Side-chain requirements of a minibinder against a Polyporales RNase H domain

The target is an RNase H type-1 domain-containing protein from the fungal order Polyporales, and the sequence used may be a single domain of it. The binding site centers on a helix that exposes both hydrophobic and charged side chains, and extends onto neighboring loops and strands.

Target sequence: MLLSHLPNELPLAQPIPLNLGWWGDASTSFGIGIVVGPFWAAWSWAPGFVIGPKKDFDIGWAEAVAVELGLRLLLHQDMLRGSPQSSPKLLVRSDNAGVVTVVNKGRSRLRNTNAVLREIYLLLADHRICLTAEHIPSRLNVTDALSRGDVAGFLAGFPSATTQIRFSLPPHLASKLVSM

Starting minibinder, 76 residues: NDDESALQRMARAFLEVLREYMAETGKEEGLSDEELLELAIKFFKEYFGMPEDEEFTPDRRRRLLRAFRRFVEDDQ

In silico complex, binder last:
């Protein structure tokens, strides 16, 4: 169906992703921060939950979780209502090249990251969303301060984020994160 | 990376599996919801490298069925 109504040759023009203003970041020491348009959310790691290099849950996993949480936030806020496309293409920005790669491929060699991608892709399929991740330098990731728990710094640096959102986490995340 | 999303790639891979299954079983008019769900679960586990004996909660089953039914409907 994707190509069923096109001319005999494929069009040269490619779909442009809908830019909702979506960033995410994570830190091993504090937690996760996300922003989508005017909406933002943040979490700290639950007491006793440890992430880090060579652990079952590392920074790559955490940044993939940030992508899942951003997706859940935009769905919670019904931000795709009124989209002119029946299958919108969305853009998320990350400063982790590995996370960008695995999100765009749809799979990872790491078991725990792959479990996060499974959750992401079930949401994408259920809501007919096509997702693309874009790499950005760390200095341009507006959610860095938020991921470190520096809400004041985040808000000062990104005043467009006017509204904090809290929403229920699925069971696989609820034991690992505490809402700010 | 080109403009085809990973979701679109997964959908195409599933539809090939579905067409082969229908040909092998002679179900030319399509599958029941239960048959589609079981095929989708098997596909999803293989695609994401999940253990074959991993259980899906009723909620995940419902969401998976809904999503994969849409892949079929969109292909028609």
């Amino acid at each position: 169906m994707l190509l069923s109504h096109l001319p005999n040759e494929l069009p040269l023009a490619q779909p442009i992703p809908l830019n909702l203003g979506w960033w995410g970041d994570a830190s091993t020491s504090f937690g996760i921060g996300i922003v989508v348009g005017p909406f933002w959310a943040a979490w700290s790691w639950a007491p006793g939950f440890v992430i880090g290099p060579k652990k079952d849950f590392d920074i790559g996993w955490a940044e993939a979780v940030a992508v899942e949480l951003g997706l859940r936030l935009l769905l919670h806020q019904d931000m795709l209502r009124g989209s002119p496309q029946s299958s919108p293409k969305l853009l998320v920005r990350s400063d982790n090249a590995g996370v960008v790669t695995v999100v765009n491929k749809g799979r990872s060699r790491l078991r725990n990251t792959n479990a996060v991608l499974r959750e992401i892709y079930l949401l994408l399929a259920d809501h007919r969303i096509c997702l693309t991740a874009e790499h950005i330098p760390s200095r341009l990731n507006v959610t860095d301060a938020l991921s470190r728990g520096d809400v004041a710094g985040f808000l000062a640096g990104f005043p467009s984020a006017t509204t904090q959102i809290r929403f229920s986490l699925p069971p696989h995340l609820a034991s690992k994160l505490v809402s700010m | 990376n080109d403009d085809e999303s990973a979701l679109q790639r997964m959908a195409r891979a599933f539809l090939e599996v579905l067409r082969e299954y229908m040909a092998e079983t002679g179900k030319e008019e399509g599958l029941s919801d239960e048959e589609l769900l079981e095929l989708a679960i098997k596909f999803f586990k293989e695609y994401f490298g999940m253990p074959e004996d991993e259980e899906f909660t009723p909620d995940r089953r419902r969401r998976l069925l809904r999503a994969f039914r849409r892949f079929v409907e969109d292909d028609q």

All structures and binding effects described here come from computation rather than experiment. Each step makes one or more substitutions in the reference, the best design up to that point, which is initially the starting minibinder.

The first step changes binder Asp3 to Leu and Phe71 to Arg. Asp3, in the N-terminal loop, hydrogen-bonds to target Gln14, while Phe71 in helix 3 rests on target Ala125. The pair yields a binder predicted to grip less firmly than the reference. No reliable bound arrangement emerges, so explanations are tentative: leucine cannot keep a side-chain hydrogen bond, and arginine brings charge to a nonpolar contact.

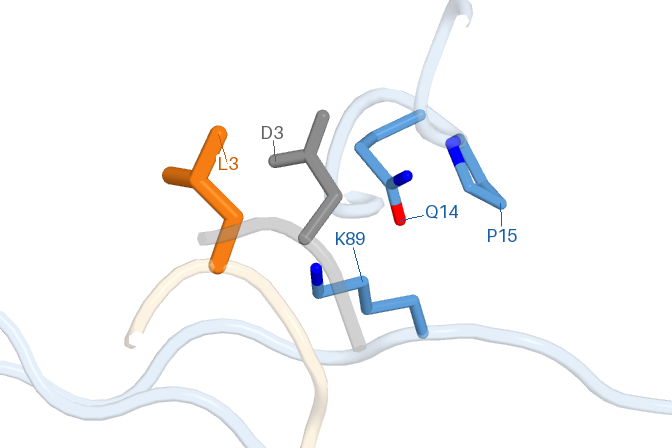
Asp3 to Leu, with the old side chain in gray, the new one in orange, and target Gln14, Pro15 and Lys89 in blue. These views use one predicted model apiece and draw its polar contacts as dashes; the text counts only contacts that most of the models share.

The second step combines Ser5 to Met, Phe44 to Gln and Asp74 to Tyr. Loop residue Ser5 touches target Cys130, Phe44 in helix 2 lies against target Arg118, and Asp74 in helix 3 forms a salt bridge with target Arg128. The computed verdict on binding is unfavorable, and the binder's placement is uncertain. Losing the salt bridge is a plausible cause, though the substitutions cannot be separated.

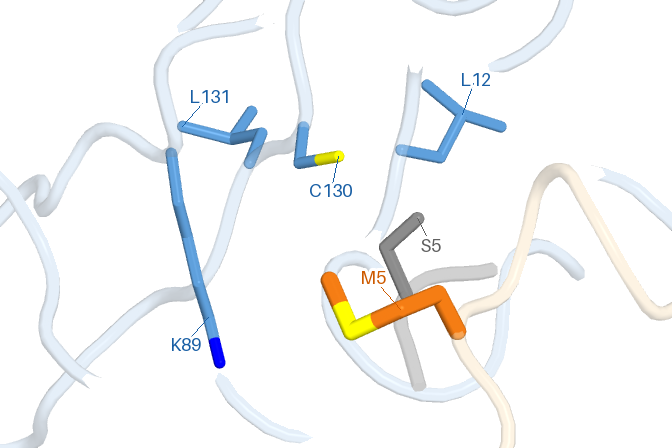
Ser5 to Met, near target Leu12, Lys89, Cys130 and Leu131.

Next come Phe48 to Asn and Arg60 to His. Phe48 in helix 2 contacts target Arg118 and Tyr121, its backbone hydrogen-bonding to Asn114, and Arg60 in helix 3 pairs with target Glu119 and touches Leu122. Relative to the reference, the predicted association weakens. The new contacts are unresolved, but these shorter side chains may sacrifice both aromatic packing and a charge pair.

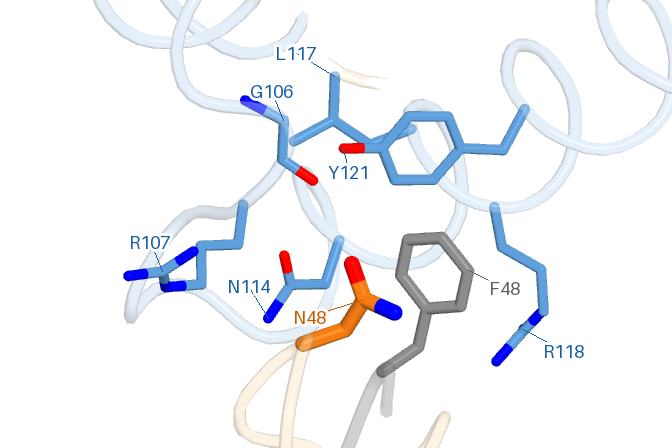
Phe48 to Asn, with target Asn114, Leu117, Arg118 and Tyr121.

The fourth step alters helix 1, taking Ala6 to Arg and Gln8 to Leu. The original residues touch target Tyr121 and Cys130, respectively. The variant is modelled as probably looser than the reference, with no dependable geometry. Arginine may be too bulky for the alanine's place, or unwelcome near target Lys105.

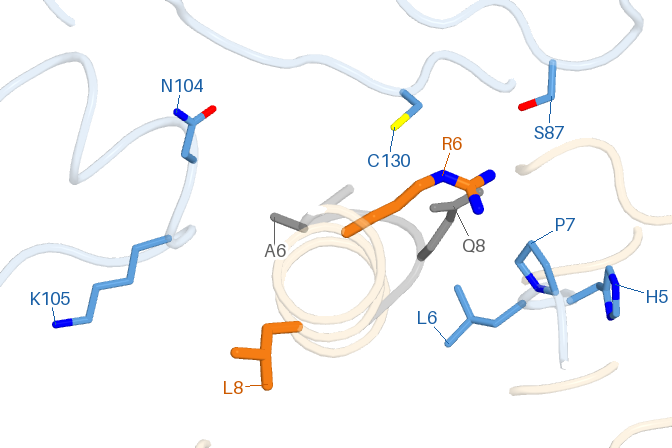
Ala6 to Arg and Gln8 to Leu, with target residues including Asn104, Lys105 and Cys130.

In helix 3, the fifth step changes Leu64 to Trp and Arg70 to Asn. Leu64 only grazes target Leu122, while Arg70 hydrogen-bonds to the backbone of target Asp126 and lies against Arg128 despite their like charges. The resulting binder is expected to hold the target less firmly, and cannot be placed with assurance. Asparagine probably lacks the reach for that hydrogen bond, and tryptophan may crowd its neighbors.

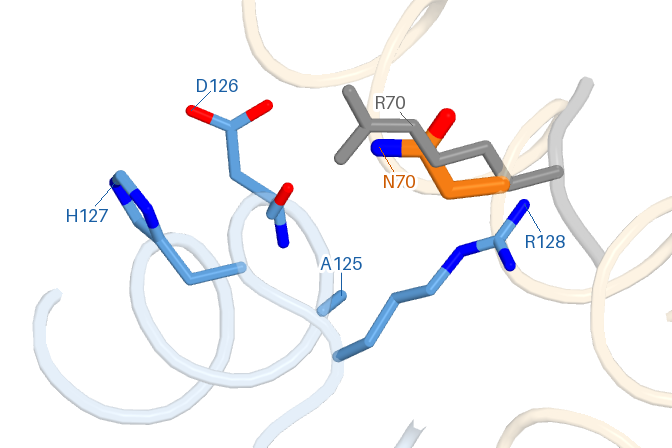
Arg70 to Asn, superimposed on the earlier design's pose, with target Ala125, Asp126, His127 and Arg128.

The sixth step brings Leu7 to Ser, Phe44 to Tyr and Arg70 to His. Leu7 in helix 1 nestles against target Tyr121, Leu124 and Ala125, while Phe44 and Arg70 make the contacts already described. For this combination the binding prediction is unfavorable. Without a trustworthy complex the cause is open, although small, polar serine would cover the hydrophobic patch poorly.

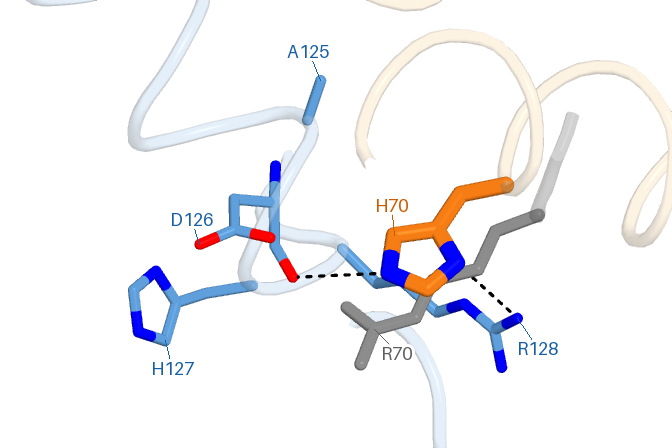
Arg70 to His, beside target Ala125, Asp126, His127 and Arg128.

The seventh step joins Arg9 to Glu, Phe48 to Val and Phe71 to Met. Arg9 in helix 1 donates a hydrogen bond to the backbone of target Asn104, and both phenylalanines lie on the site's central helix. Modelled association is weaker than for the reference, and the binding mode is unclear. Glutamate cannot donate that bond, and removing the rings may cost packing as well.

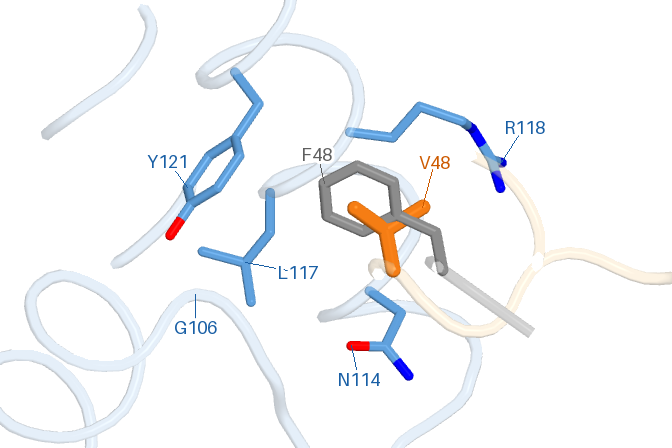
Phe48 to Val, with target Gly106, Asn114, Leu117, Arg118 and Tyr121.

The eighth step changes Glu16 to Arg and Phe71 to Trp. Glu16 in helix 1 has no persistent partner on the target, whereas Phe71 covers target Ala125. Binding is predicted to be tighter, and this variant becomes the reference. Trp71 still covers Ala125, and Arg16 stays out of the interface. A broader ring may bury the alanine better, consistent with the losses in variants carrying Arg71 or Met71, but the charge reversal at position 16 could also contribute.

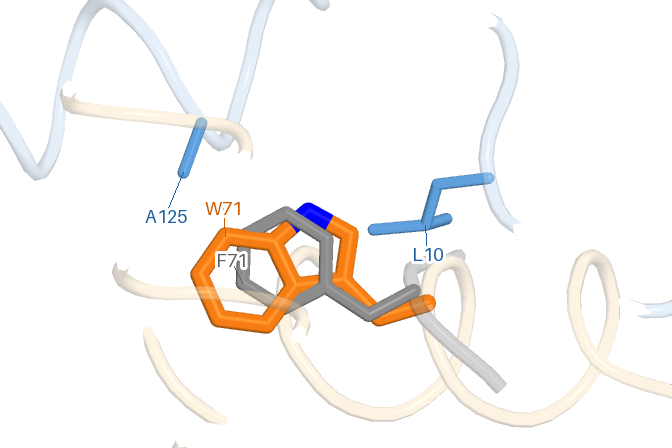
Phe71 to Trp, near target Leu10 and Ala125.

The ninth step is Phe48 to Tyr alone. In the reference, Phe48 touches target Leu117, Arg118 and Tyr121 and retains its backbone bond to Asn114. The substitution yields a binder computed to grip about as firmly, and it is not kept. Tyr48 gains a hydrogen bond to the backbone of target Gly106 and contact with Arg107, keeps Asn114 and Arg118, and leaves Leu117 and Tyr121. Gains and losses appear to cancel.

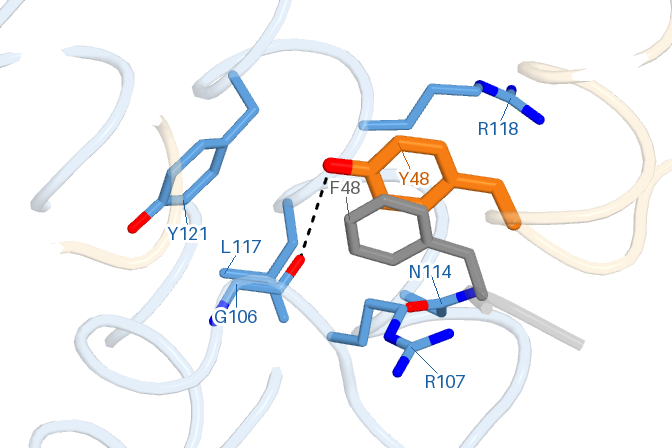
Phe48 to Tyr, among target Gly106, Arg107, Asn114, Leu117, Arg118 and Tyr121.

The tenth step pairs Phe44 to Gln with Gln76 to Leu. Phe44 leans on target Arg118, and the terminal Gln76 makes no lasting contact. The predicted verdict is neutral, so the reference stands. Gln44 still meets Arg118, while binder Met50 gains target Ala115 and binder Phe48 loses target Tyr121. The phenyl ring at position 44 thus seems to add little, which suggests that the second step's loss came from its other substitutions.

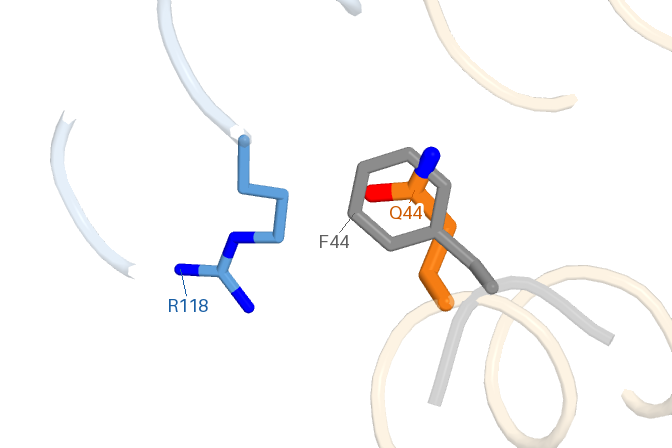
Phe44 to Gln, beside target Arg118.

The eleventh step changes Glu29 to Gly in a binder loop away from the target. The computed association is essentially unaltered, and the substitution is set aside. Glycine makes no stable contact either, and the loop apparently tolerates its flexibility.

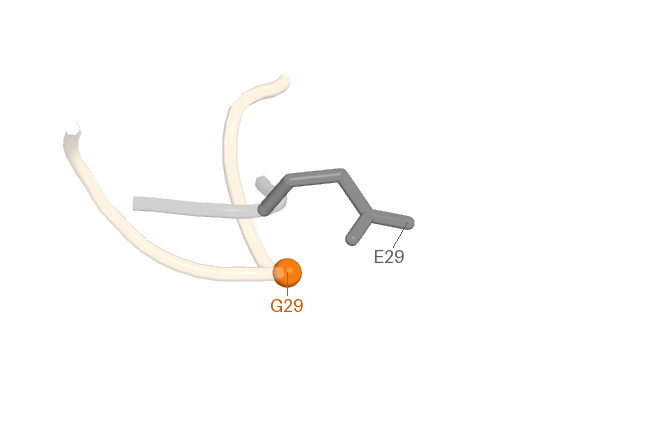
Glu29 to Gly, with no target residue near enough to be drawn.

The twelfth step makes Leu15 to Asn and Asp74 to Arg. Leu15 in helix 1 lies outside the interface, and Asp74 is paired with target Arg128. The prediction is for looser binding, with no well-defined complex. Arginine would turn attraction to Arg128 into repulsion, and asparagine might separately destabilize the binder's helix.

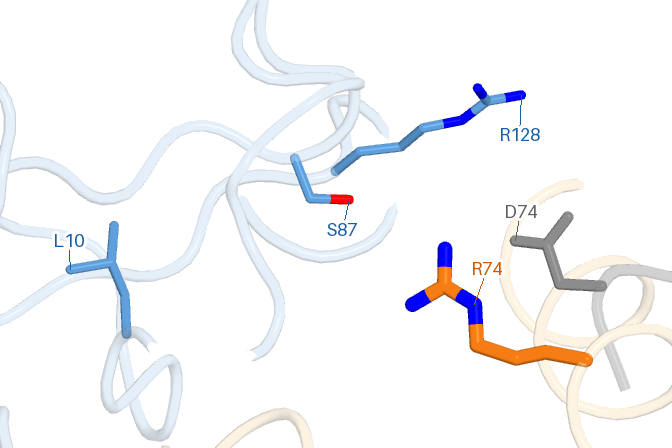
Asp74 to Arg, with target Leu10, Ser87 and Arg128.

The thirteenth step is Phe44 to Trp, replacing the ring that rests on target Arg118. It yields a binder predicted to grip far more firmly, which becomes the reference. Trp44 settles on target Tyr121 and Leu122 instead, and binder Met10 gains contact with Tyr121 as binder Phe48 loses it. The larger indole probably reaches hydrophobic surface that neither phenylalanine nor glutamine covers, which would explain why those two seem interchangeable.

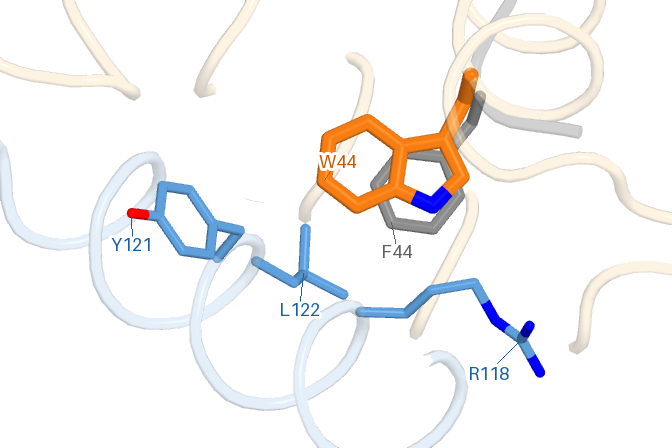
Phe44 to Trp, with target Arg118, Tyr121 and Leu122.

The fourteenth step combines Phe48 to Tyr with Arg69 to Lys. Phe48 now contacts target Asn114, Leu117 and Arg118, while Arg69 in helix 3 has no regular target partner. The modelled verdict is favorable, and both substitutions enter the reference. Tyr48 again bonds to the backbone of target Gly106 and exchanges Leu117 for Arg107. With Trp44 present, position 48 has no Tyr121 contact to forfeit, which may turn a formerly even trade into a gain, although an effect of Lys69 cannot be excluded.

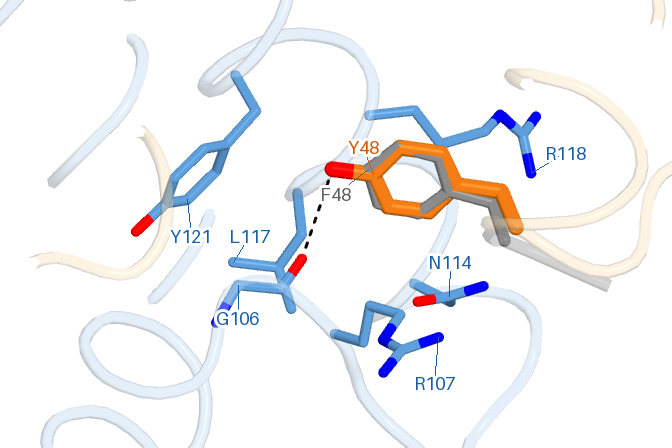
Phe48 to Tyr, with target Gly106, Arg107, Asn114, Leu117, Arg118 and Tyr121.

The fifteenth step introduces Ser5 to Thr, Glu29 to Gly and Arg63 to Lys. Ser5 touches target Cys130, Glu29 remains remote, and Arg63 in helix 3 lies on target Leu122 and forms a salt bridge with Asp126. Relative to the reference, predicted association strengthens, and all three are kept. Thr5 adds contact with target Lys89, Lys63 touches Leu122 and Asp126 without the salt bridge, and binder Arg60 regains contact with Leu122. Since Gly29 alone is neutral in an earlier design, closer packing around positions 5 or 63 is the likelier explanation, but neither is isolated.

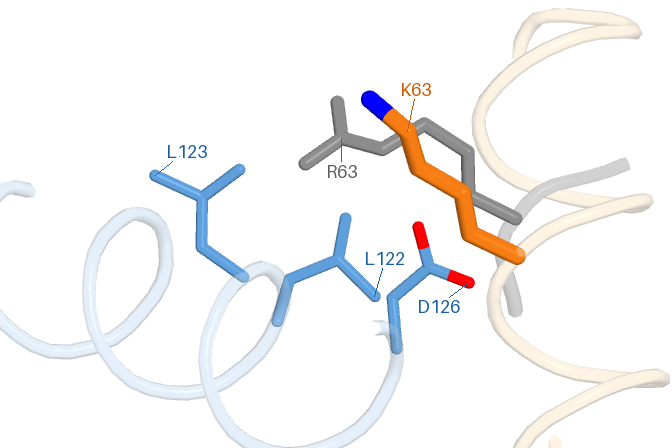
Arg63 to Lys, near target Leu122, Leu123 and Asp126.

This design is the best overall, with a confidently modelled interface and far better predicted binding than the start. It carries the new residues Thr5, Arg16, Gly29, Trp44, Tyr48, Lys63, Lys69 and Trp71.

Final sequence: NDDETALQRMARAFLRVLREYMAETGKEGGLSDEELLELAIKFWKEYYGMPEDEEFTPDRRRKLLRAFKRWVEDDQ

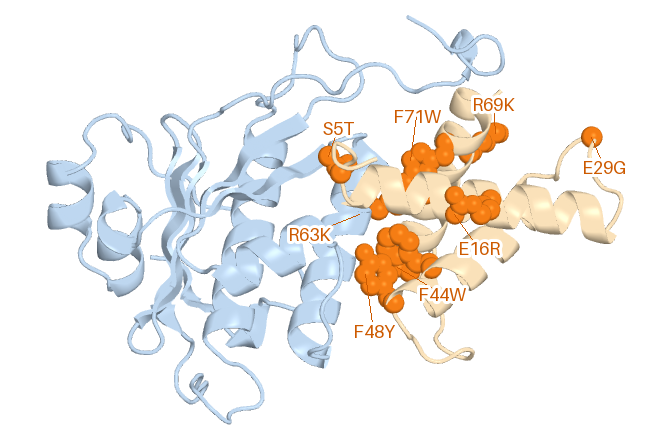
The final complex, with the target in pale blue, the binder in pale orange, and side chains that differ from the start as orange spheres.

The predictions favor, above all, thorough hydrophobic coverage of target Tyr121, Leu122, Leu124 and Ala125. Tryptophan at binder position 44 is the clearest preference, being the only gain traced to a single substitution, and binder Ala6, Leu7, Met10, Leu64, Ala67 and Trp71 complete the patch. At its edges, the favored designs have a tyrosine at position 48 that reaches target Gly106 and a compact threonine at position 5. They also keep binder Arg9 and Arg70 as long hydrogen-bond donors to the target backbone, and match charges by setting binder Arg60, Arg66 and Asp74 against target Glu119, Asp126 and Arg128, respectively.

The predictions disfavor variants with a bulky charged residue at binder position 6, a small polar one at 7, no aromatic ring at 48 or 71, or no acid at 74, as well as those that replace the arginines at 9, 60 or 70. Each of these cautions rests on substitutions made in combination, so they are less certain than the preference for a large aromatic side chain over target Tyr121 and Leu122.